# Fitting a minibinder to a gamma-butyrobetaine hydroxylase-like domain

The target, a gamma-butyrobetaine hydroxylase-like N-terminal domain-containing protein from Alteromonadales: MALTMISITDAQLHCDSSLVKVCFDDNSNHFISFELLRIYSPMACKVPDGHQQPRLVTDKAFVRVDKMTHLPKGGLTITFDDGHFSGIFEPHYLLKLCQEQDSLWCDYLARFKAAQQWRNNTISAQVLY

The starting 63-residue minibinder: SSDEDEALKIAGKFLRAASPEEREEYMEELKRLPMSERQLRDTAQAIASVTRMSVDEVLRLLR

Here is the predicted structure of the unmutated complex.
Amino acid sequence: MALTMISITDAQLHCDSSLVKVCFDDNSNHFISFELLRIYSPMACKVPDGHQQPRLVTDKAFVRVDKMTHLPKGGLTITFDDGHFSGIFEPHYLLKLCQEQDSLWCDYLARFKAAQQWRNNTISAQVLY
Amino acid sequence: SSDEDEALKIAGKFLRAASPEEREEYMEELKRLPMSERQLRDTAQAIASVTRMSVDEVLRLLR
């Protein structure tokens, strides 16, 4: 494993559950949510010019996938129904997301909660989720 | 998966739960749901993806 390049062998959309099943050539299988992929897509993680951090992604609890493509070079791309193009999920990055998704989700919830404290927006949080 | 894969829908909610209490509620919901072997394995893989349990450990909870 340590010297083997990781490859995506299959990726399946499960639209009713809003999950992607990703299979790697080390025989591991993972489920990961549309929302987490949208939050941590390569393009969503880019720092805008003149900023110190990527923008906080919000309002994606119900995001759908319009198109998912497994590229010949082995990466995965997703276009979401909000018009967002993910960029390329390279296999190692996608595996990292899958393996760390619980901690990444907890981190996102903490950042989202911190942003909400300034708006006093209990109603908005209910609508968003 | 299909319109009829209720187990995986609940697993999706489990993955995105906002608290341990919500996760426990979804787990109890899953324990009450009849599942085929295929549904059981997919559900267990999804739950294992966000917990410290192996797929086999999750299967023991769901059976």

The target's site spans strands bearing His14, Leu19, Lys21 and Phe31, a loop with Asp16 and Ser17, and helices bearing Glu35, Gln101, Asp102 and Trp105. Nothing here has been made or tested; all structures and binding effects are computed. Edited residues always belong to the binder, and their contact partners to the target.

## The third helix and its neighbor

The first mutant combines D42Y and Q45E in helix 3. Both old residues rest on the target's Phe31, and Asp42 forms a salt bridge with Lys21. Does it bind less or more tightly than the start?

Prediction: More tightly. Tyr42 lies against His14, Lys21 and Phe31, while Glu45 takes over the salt bridge and hydrogen-bonds to Asn29. The pair probably helps by adding aromatic packing while keeping the lysine's charge matched. This becomes the running best.

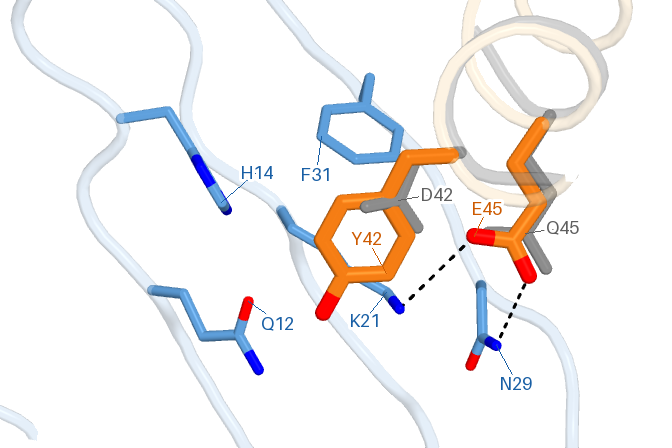
D42Y and Q45E by the target's His14, Lys21, Asn29 and Phe31, with old side chains gray, new ones orange and target residues blue. The close-ups each come from a single predicted structure, whose polar contacts are dashed; the text counts only contacts that most of the models share.

R23L replaces helix 2's salt bridge partner for Asp102, and A46Q enlarges an alanine touching Phe31. Do they weaken or strengthen binding?

Prediction: They weaken it greatly, leaving no reliable docked structure. Leucine cannot pair with an acid, and glutamine may crowd the ring.

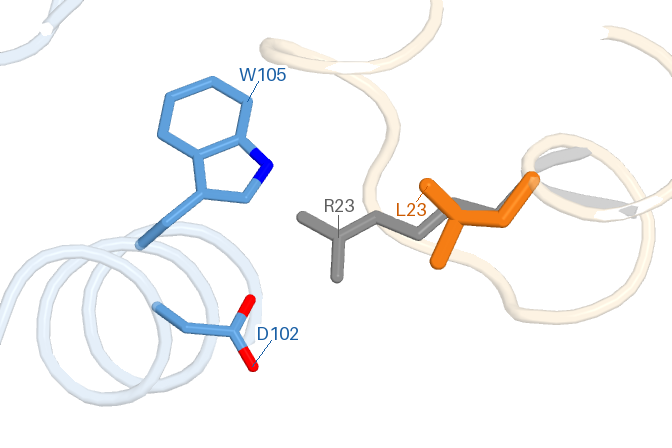
R23L, overlaid on the earlier pose, with the target's Asp102 and Trp105.

Y42S shrinks the tyrosine covering His14, Lys21 and Phe31, and V50N puts an amide where valine meets Gln101 and Asp102. Is this mutant worth synthesizing for tighter binding?

Prediction: No, it probably binds far worse. Asn50 keeps the valine's partners, but Ser42 only grazes Phe31, and the binder's Leu15 loses that ring. Reduced packing is a likely cause.

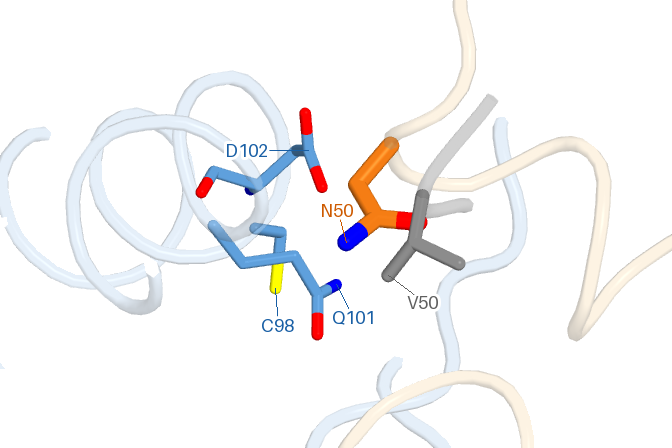
V50N with the target's Cys98, Gln101 and Asp102.

## Along the first helix

R16Y changes a helix 1 arginine that lies against Ser33 and Trp105 and hydrogen-bonds to Ala61's backbone. S49A changes a helix 3 serine bonded to Phe31's backbone. Do they make a weaker binder?

Prediction: Yes, much weaker, and its placement is uncertain. Alanine has no hydroxyl to offer, and tyrosine may be a poor substitute for arginine's flexible, charged reach.

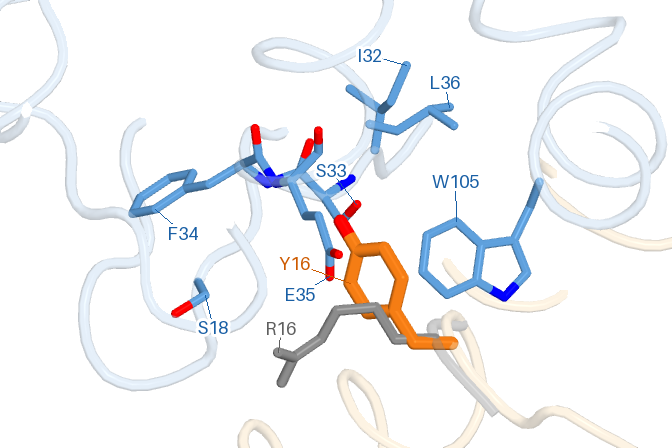
R16Y, overlaid on the earlier pose, with the target's Ser33, Glu35 and Trp105.

Next come L15K, at a helix 1 leucine touching Phe31, and R23I, at the arginine paired with Asp102. Is binding looser or tighter than in the running best?

Prediction: Far looser, with no dependable binding mode. Putting a charge on a nonpolar contact could be costly, as could losing the salt bridge.

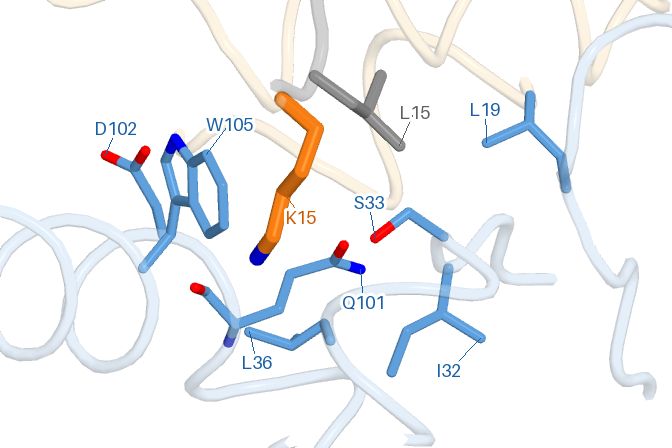
L15K, overlaid on the earlier pose, with the target's Leu19, Ile32 and Gln101.

L8V and K9A shorten neighbors in helix 1. Leu8 touches the target's His14, Ser17, Leu19 and Phe31, and Lys9 lies along its Asp16 and Ser17. Does trimming them weaken or strengthen binding?

Prediction: It weakens binding sharply, and the complex is poorly defined. Shorter side chains may fall short of the target, and valine is less comfortable in a helix.

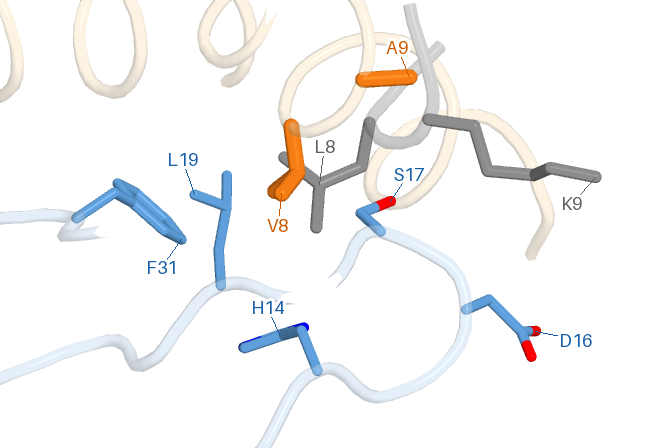
L8V and K9A with the target's His14, Asp16, Ser17, Leu19 and Phe31.

L15F swaps the leucine on Phe31 for a ring. E45N replaces the glutamate that engages Lys21, Asn29 and Phe31. Is this one worth making?

Prediction: No, binding looks far worse, with no clear fit. Asparagine is too short and uncharged to mimic glutamate, and a rigid ring may be awkward at position 15.

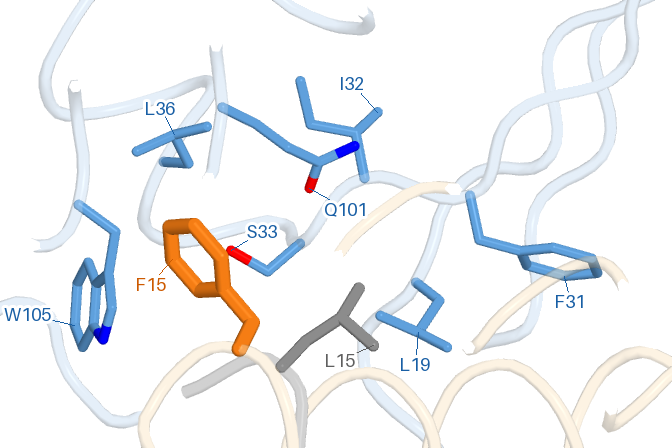
L15F, overlaid on the earlier pose, with the target's Leu19, Phe31 and Ile32.

K9M uncharges the lysine beside the target's Asp16 and Ser17. A17G alters a loop alanine whose backbone hydrogen-bonds to Trp105. Is the result a weaker binder?

Prediction: Yes, by a wide margin, and its position is unresolved. Glycine may loosen the loop, while methionine gives up any attraction to the aspartate.

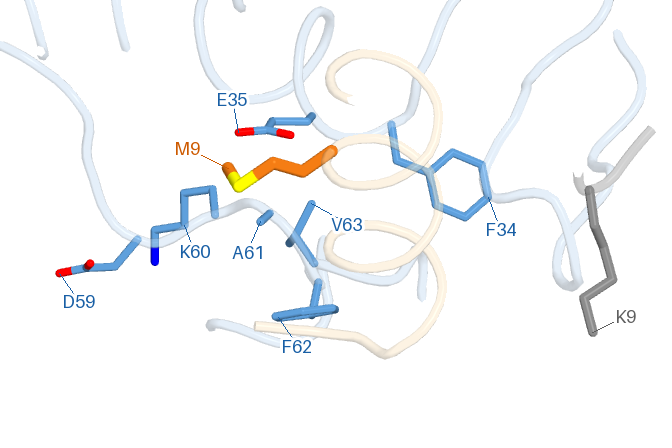
K9M, overlaid on the earlier pose, with the target's Glu35, Asp59 and Lys60.

R16E and E45K reverse two charges: the arginine by Ser33, Ala61 and Trp105, and the glutamate paired with Lys21. Does the mutant hold on less or more tightly?

Prediction: Much less tightly, without a credible docking. Repulsion is plausible, since the old arrangement would put Glu16 near the target's Glu35 and Lys45 near its Lys21.

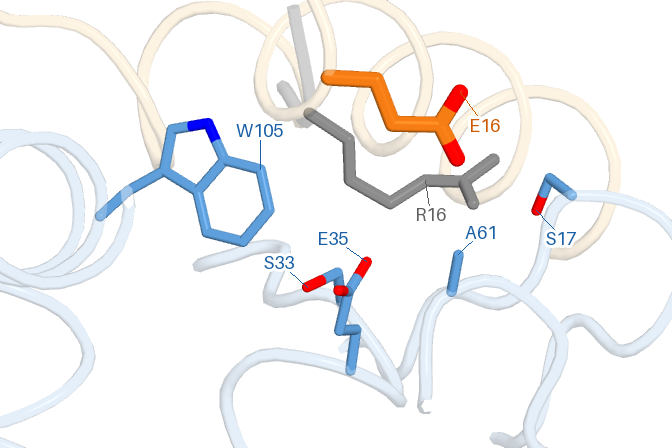
R16E, overlaid on the earlier pose, with the target's Glu35, Ala61 and Trp105.

L15M gives the leucine on Phe31 an unbranched replacement, and T51S trims a loop threonine with no lasting target contact. Do they weaken or strengthen binding?

Prediction: They strengthen it. Met15 reaches Leu19 and Ile32 as well as Phe31, while Ser51 stays uninvolved. The binder's Lys9 gains a backbone hydrogen bond with Ser17, and its Arg16 loses the one to Ala61. A pliable, nonpolar chain may suit this patch, though methionine's share is not isolated. Both edits join the running best.

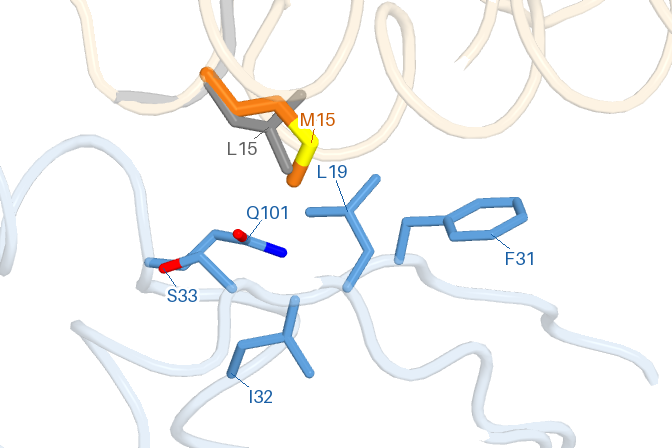
L15M with the target's Leu19, Phe31 and Ile32.

## The loop and the flanking charges

A17V and A18S alter the binder's loop, where Ala17's backbone bonds to Trp105 and Ala18 brushes Leu109. Are they worth synthesizing?

Prediction: No, they probably bind far worse, and no convincing complex emerges. Branched valine might distort the backbone that meets the tryptophan.

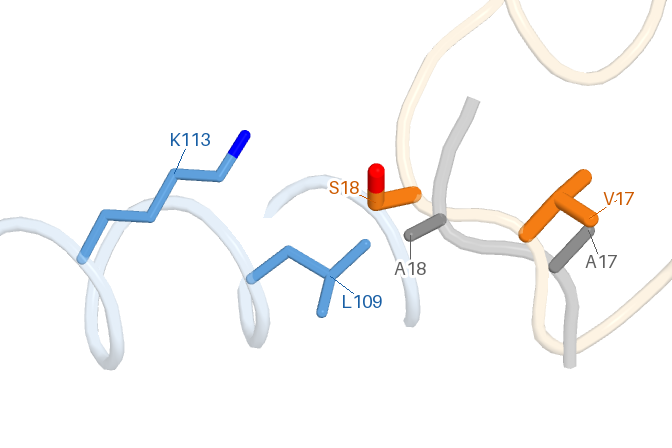
A17V and A18S with the target's Leu109 and Lys113.

K9R changes the lysine that touches the target's Asp16 and bonds through backbone with Ser17. E28R flips a helix 2 charge with no steady partner. Do they make the binder weaker?

Prediction: No, binding is about unchanged. Arg9 only skims those residues, and Arg28 finds no partner. Keeping position 9 positive may be enough. The running best stays.

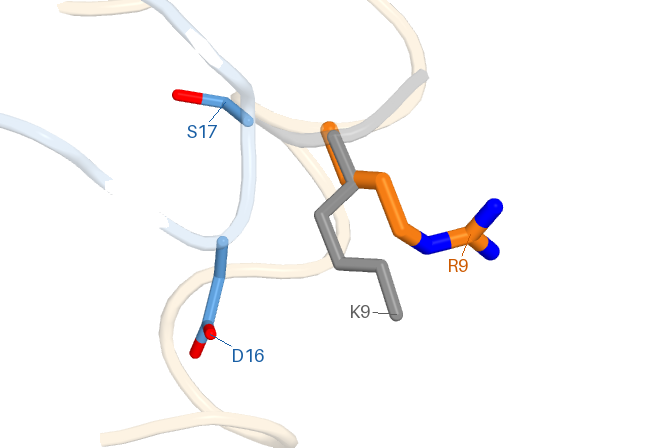
K9R with the target's Asp16 and Ser17.

A17V, at the alanine bonded to Trp105, now accompanies E45Q, at the glutamate on Lys21 and Phe31. Is binding less or more tight?

Prediction: Far less tight, with the docking in doubt. Glutamine cannot form the salt bridge, which may matter with Asp42 gone, but the valine could equally be responsible.

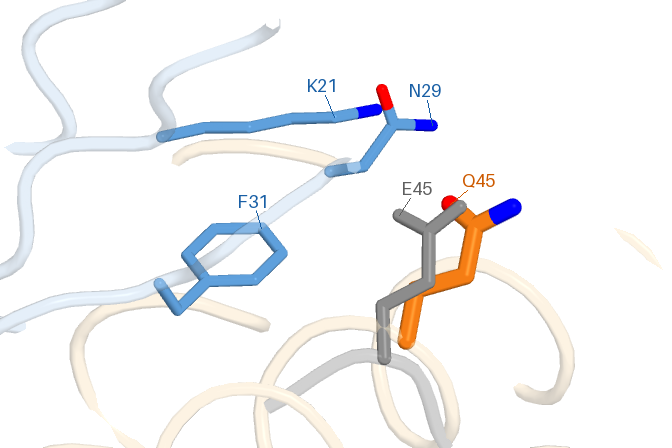
E45Q, overlaid on the earlier pose, with the target's Lys21, Asn29 and Phe31.

R16N and R23A replace two arginines. Arg16 currently touches Ser33 and Trp105 and bonds to the target's Ser17 backbone, while Arg23 pairs with Asp102. Does binding weaken or strengthen?

Prediction: It weakens markedly, and the binder has no settled position. Short, neutral side chains presumably serve this acidic flank poorly.

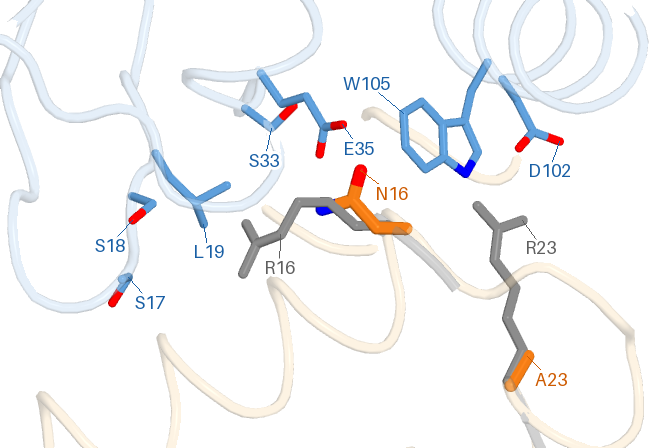
R16N and R23A, overlaid on the earlier pose, with the target's Glu35, Asp102 and Trp105.

L8Y and R16F put rings in place of the leucine on His14, Ser17, Leu19 and Phe31 and the arginine by Ser17, Ser33 and Trp105. Is this mutant worth making?

Prediction: No, expect far weaker binding and no trustworthy structure. The rings may crowd helix 1 away, and phenylalanine lacks arginine's hydrogen-bonding tip.

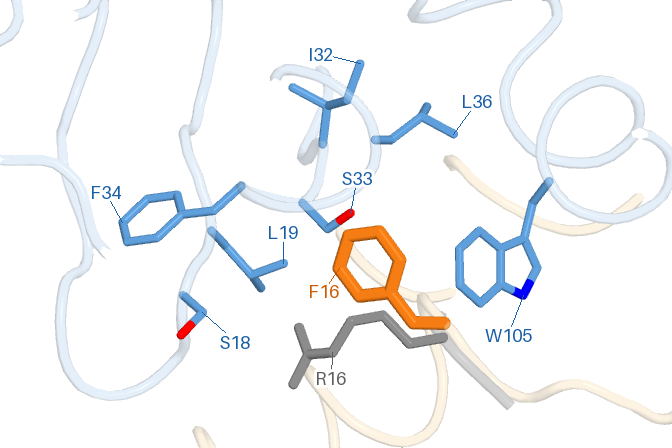
R16F, overlaid on the earlier pose, with the target's Ile32, Ser33 and Trp105.

## Across the helical face

E4H changes a helix 1 residue with no regular contact, and V50R enlarges the valine against Gln101 and Asp102. Do they give a weaker binder?

Prediction: Yes, much weaker, with no well-defined pose. Despite the nearby acid, arginine may be too bulky here.

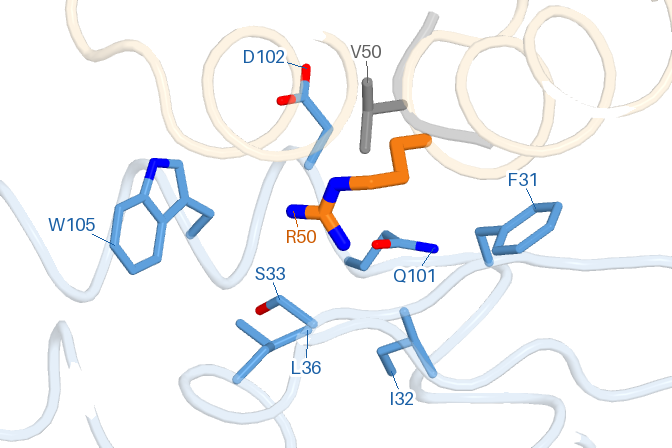
V50R, overlaid on the earlier pose, with the target's Gln101, Asp102 and Trp105.

R23H and E45H put histidines at the salt bridges to Asp102 and Lys21. Does this mutant bind less or more tightly?

Prediction: Much less tightly, and in a different orientation. His23 has no steady partner, while His45 hydrogen-bonds to Gln101 and Asp102, away from Lys21. Mostly neutral histidine probably cannot sustain the charge pairs that orient the binder.

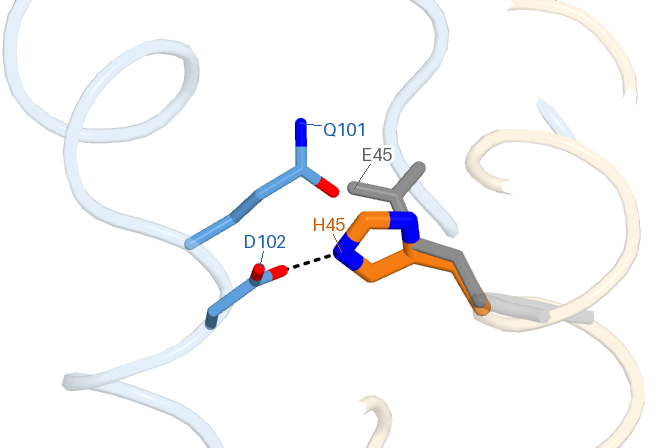
E45H with the target's Gln101 and Asp102, the old binder overlaid on the new pose.

G12A adds a methyl to a helix 1 glycine that just brushes the target's Ser17 and Leu19. Q39G removes a helix 3 side chain with no lasting contact. Do they weaken or strengthen binding?

Prediction: They strengthen it. Ala12 settles against Leu19, and Gly39 remains out of contact. The binder's Arg16 gains a salt bridge with Glu35 and a backbone hydrogen bond with Trp105, although Leu8 leaves Ser17 and Leu19, and Lys9 loses its backbone bond. Alanine may fill a gap and steady the helix; the contacts do not explain any role for Gly39. Both edits are kept.

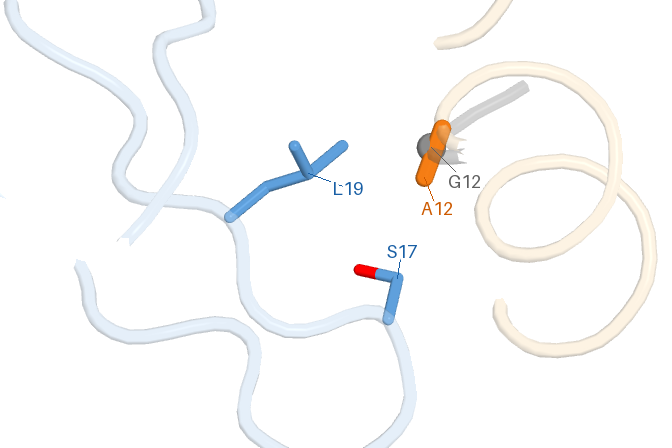
G12A with the target's Ser17 and Leu19.

## What this target wants

The best design overall carries G12A, L15M, Q39G, D42Y, Q45E and T51S. It has a confidently modelled interface and is predicted to bind far better than the start.

Its sequence: SSDEDEALKIAAKFMRAASPEEREEYMEELKRLPMSERGLRYTAEAIASVSRMSVDEVLRLLR

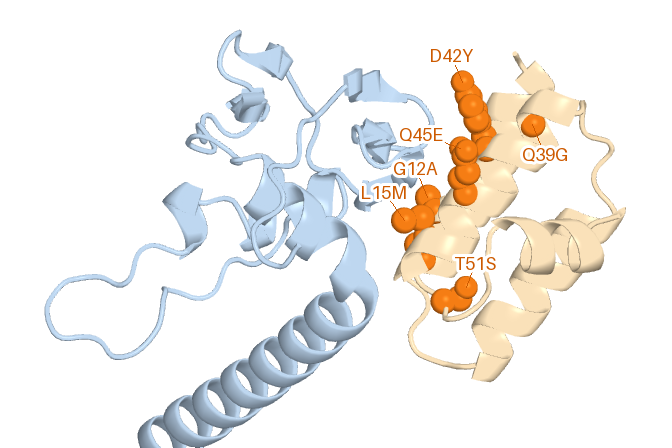
The final complex, target pale blue and binder pale orange, with side chains that differ from the start as orange spheres.

Since edits came in pairs, single-position preferences remain inferences. The predictions favor well-fitted packing around the target's Phe31 and Leu19: leucine at binder position 8, small alanines at 12 and 46, flexible methionine at 15 and aromatic tyrosine at 42. Ser49 supplies a hydrogen bond to Phe31's backbone, and compact Val50 meets Gln101 and Asp102.

Around that patch, they favor matched charges: binder Glu45 for the target's Lys21, Arg16 for Glu35, Arg23 for Asp102, and a positive residue at 9 near Asp16. They also favor keeping alanine at loop position 17. The changes to avoid, on these predictions, are neutralizing or reversing those charges, placing rings at 8, 15 or 16, putting a charge at 15, and adding bulk at 46 or 50.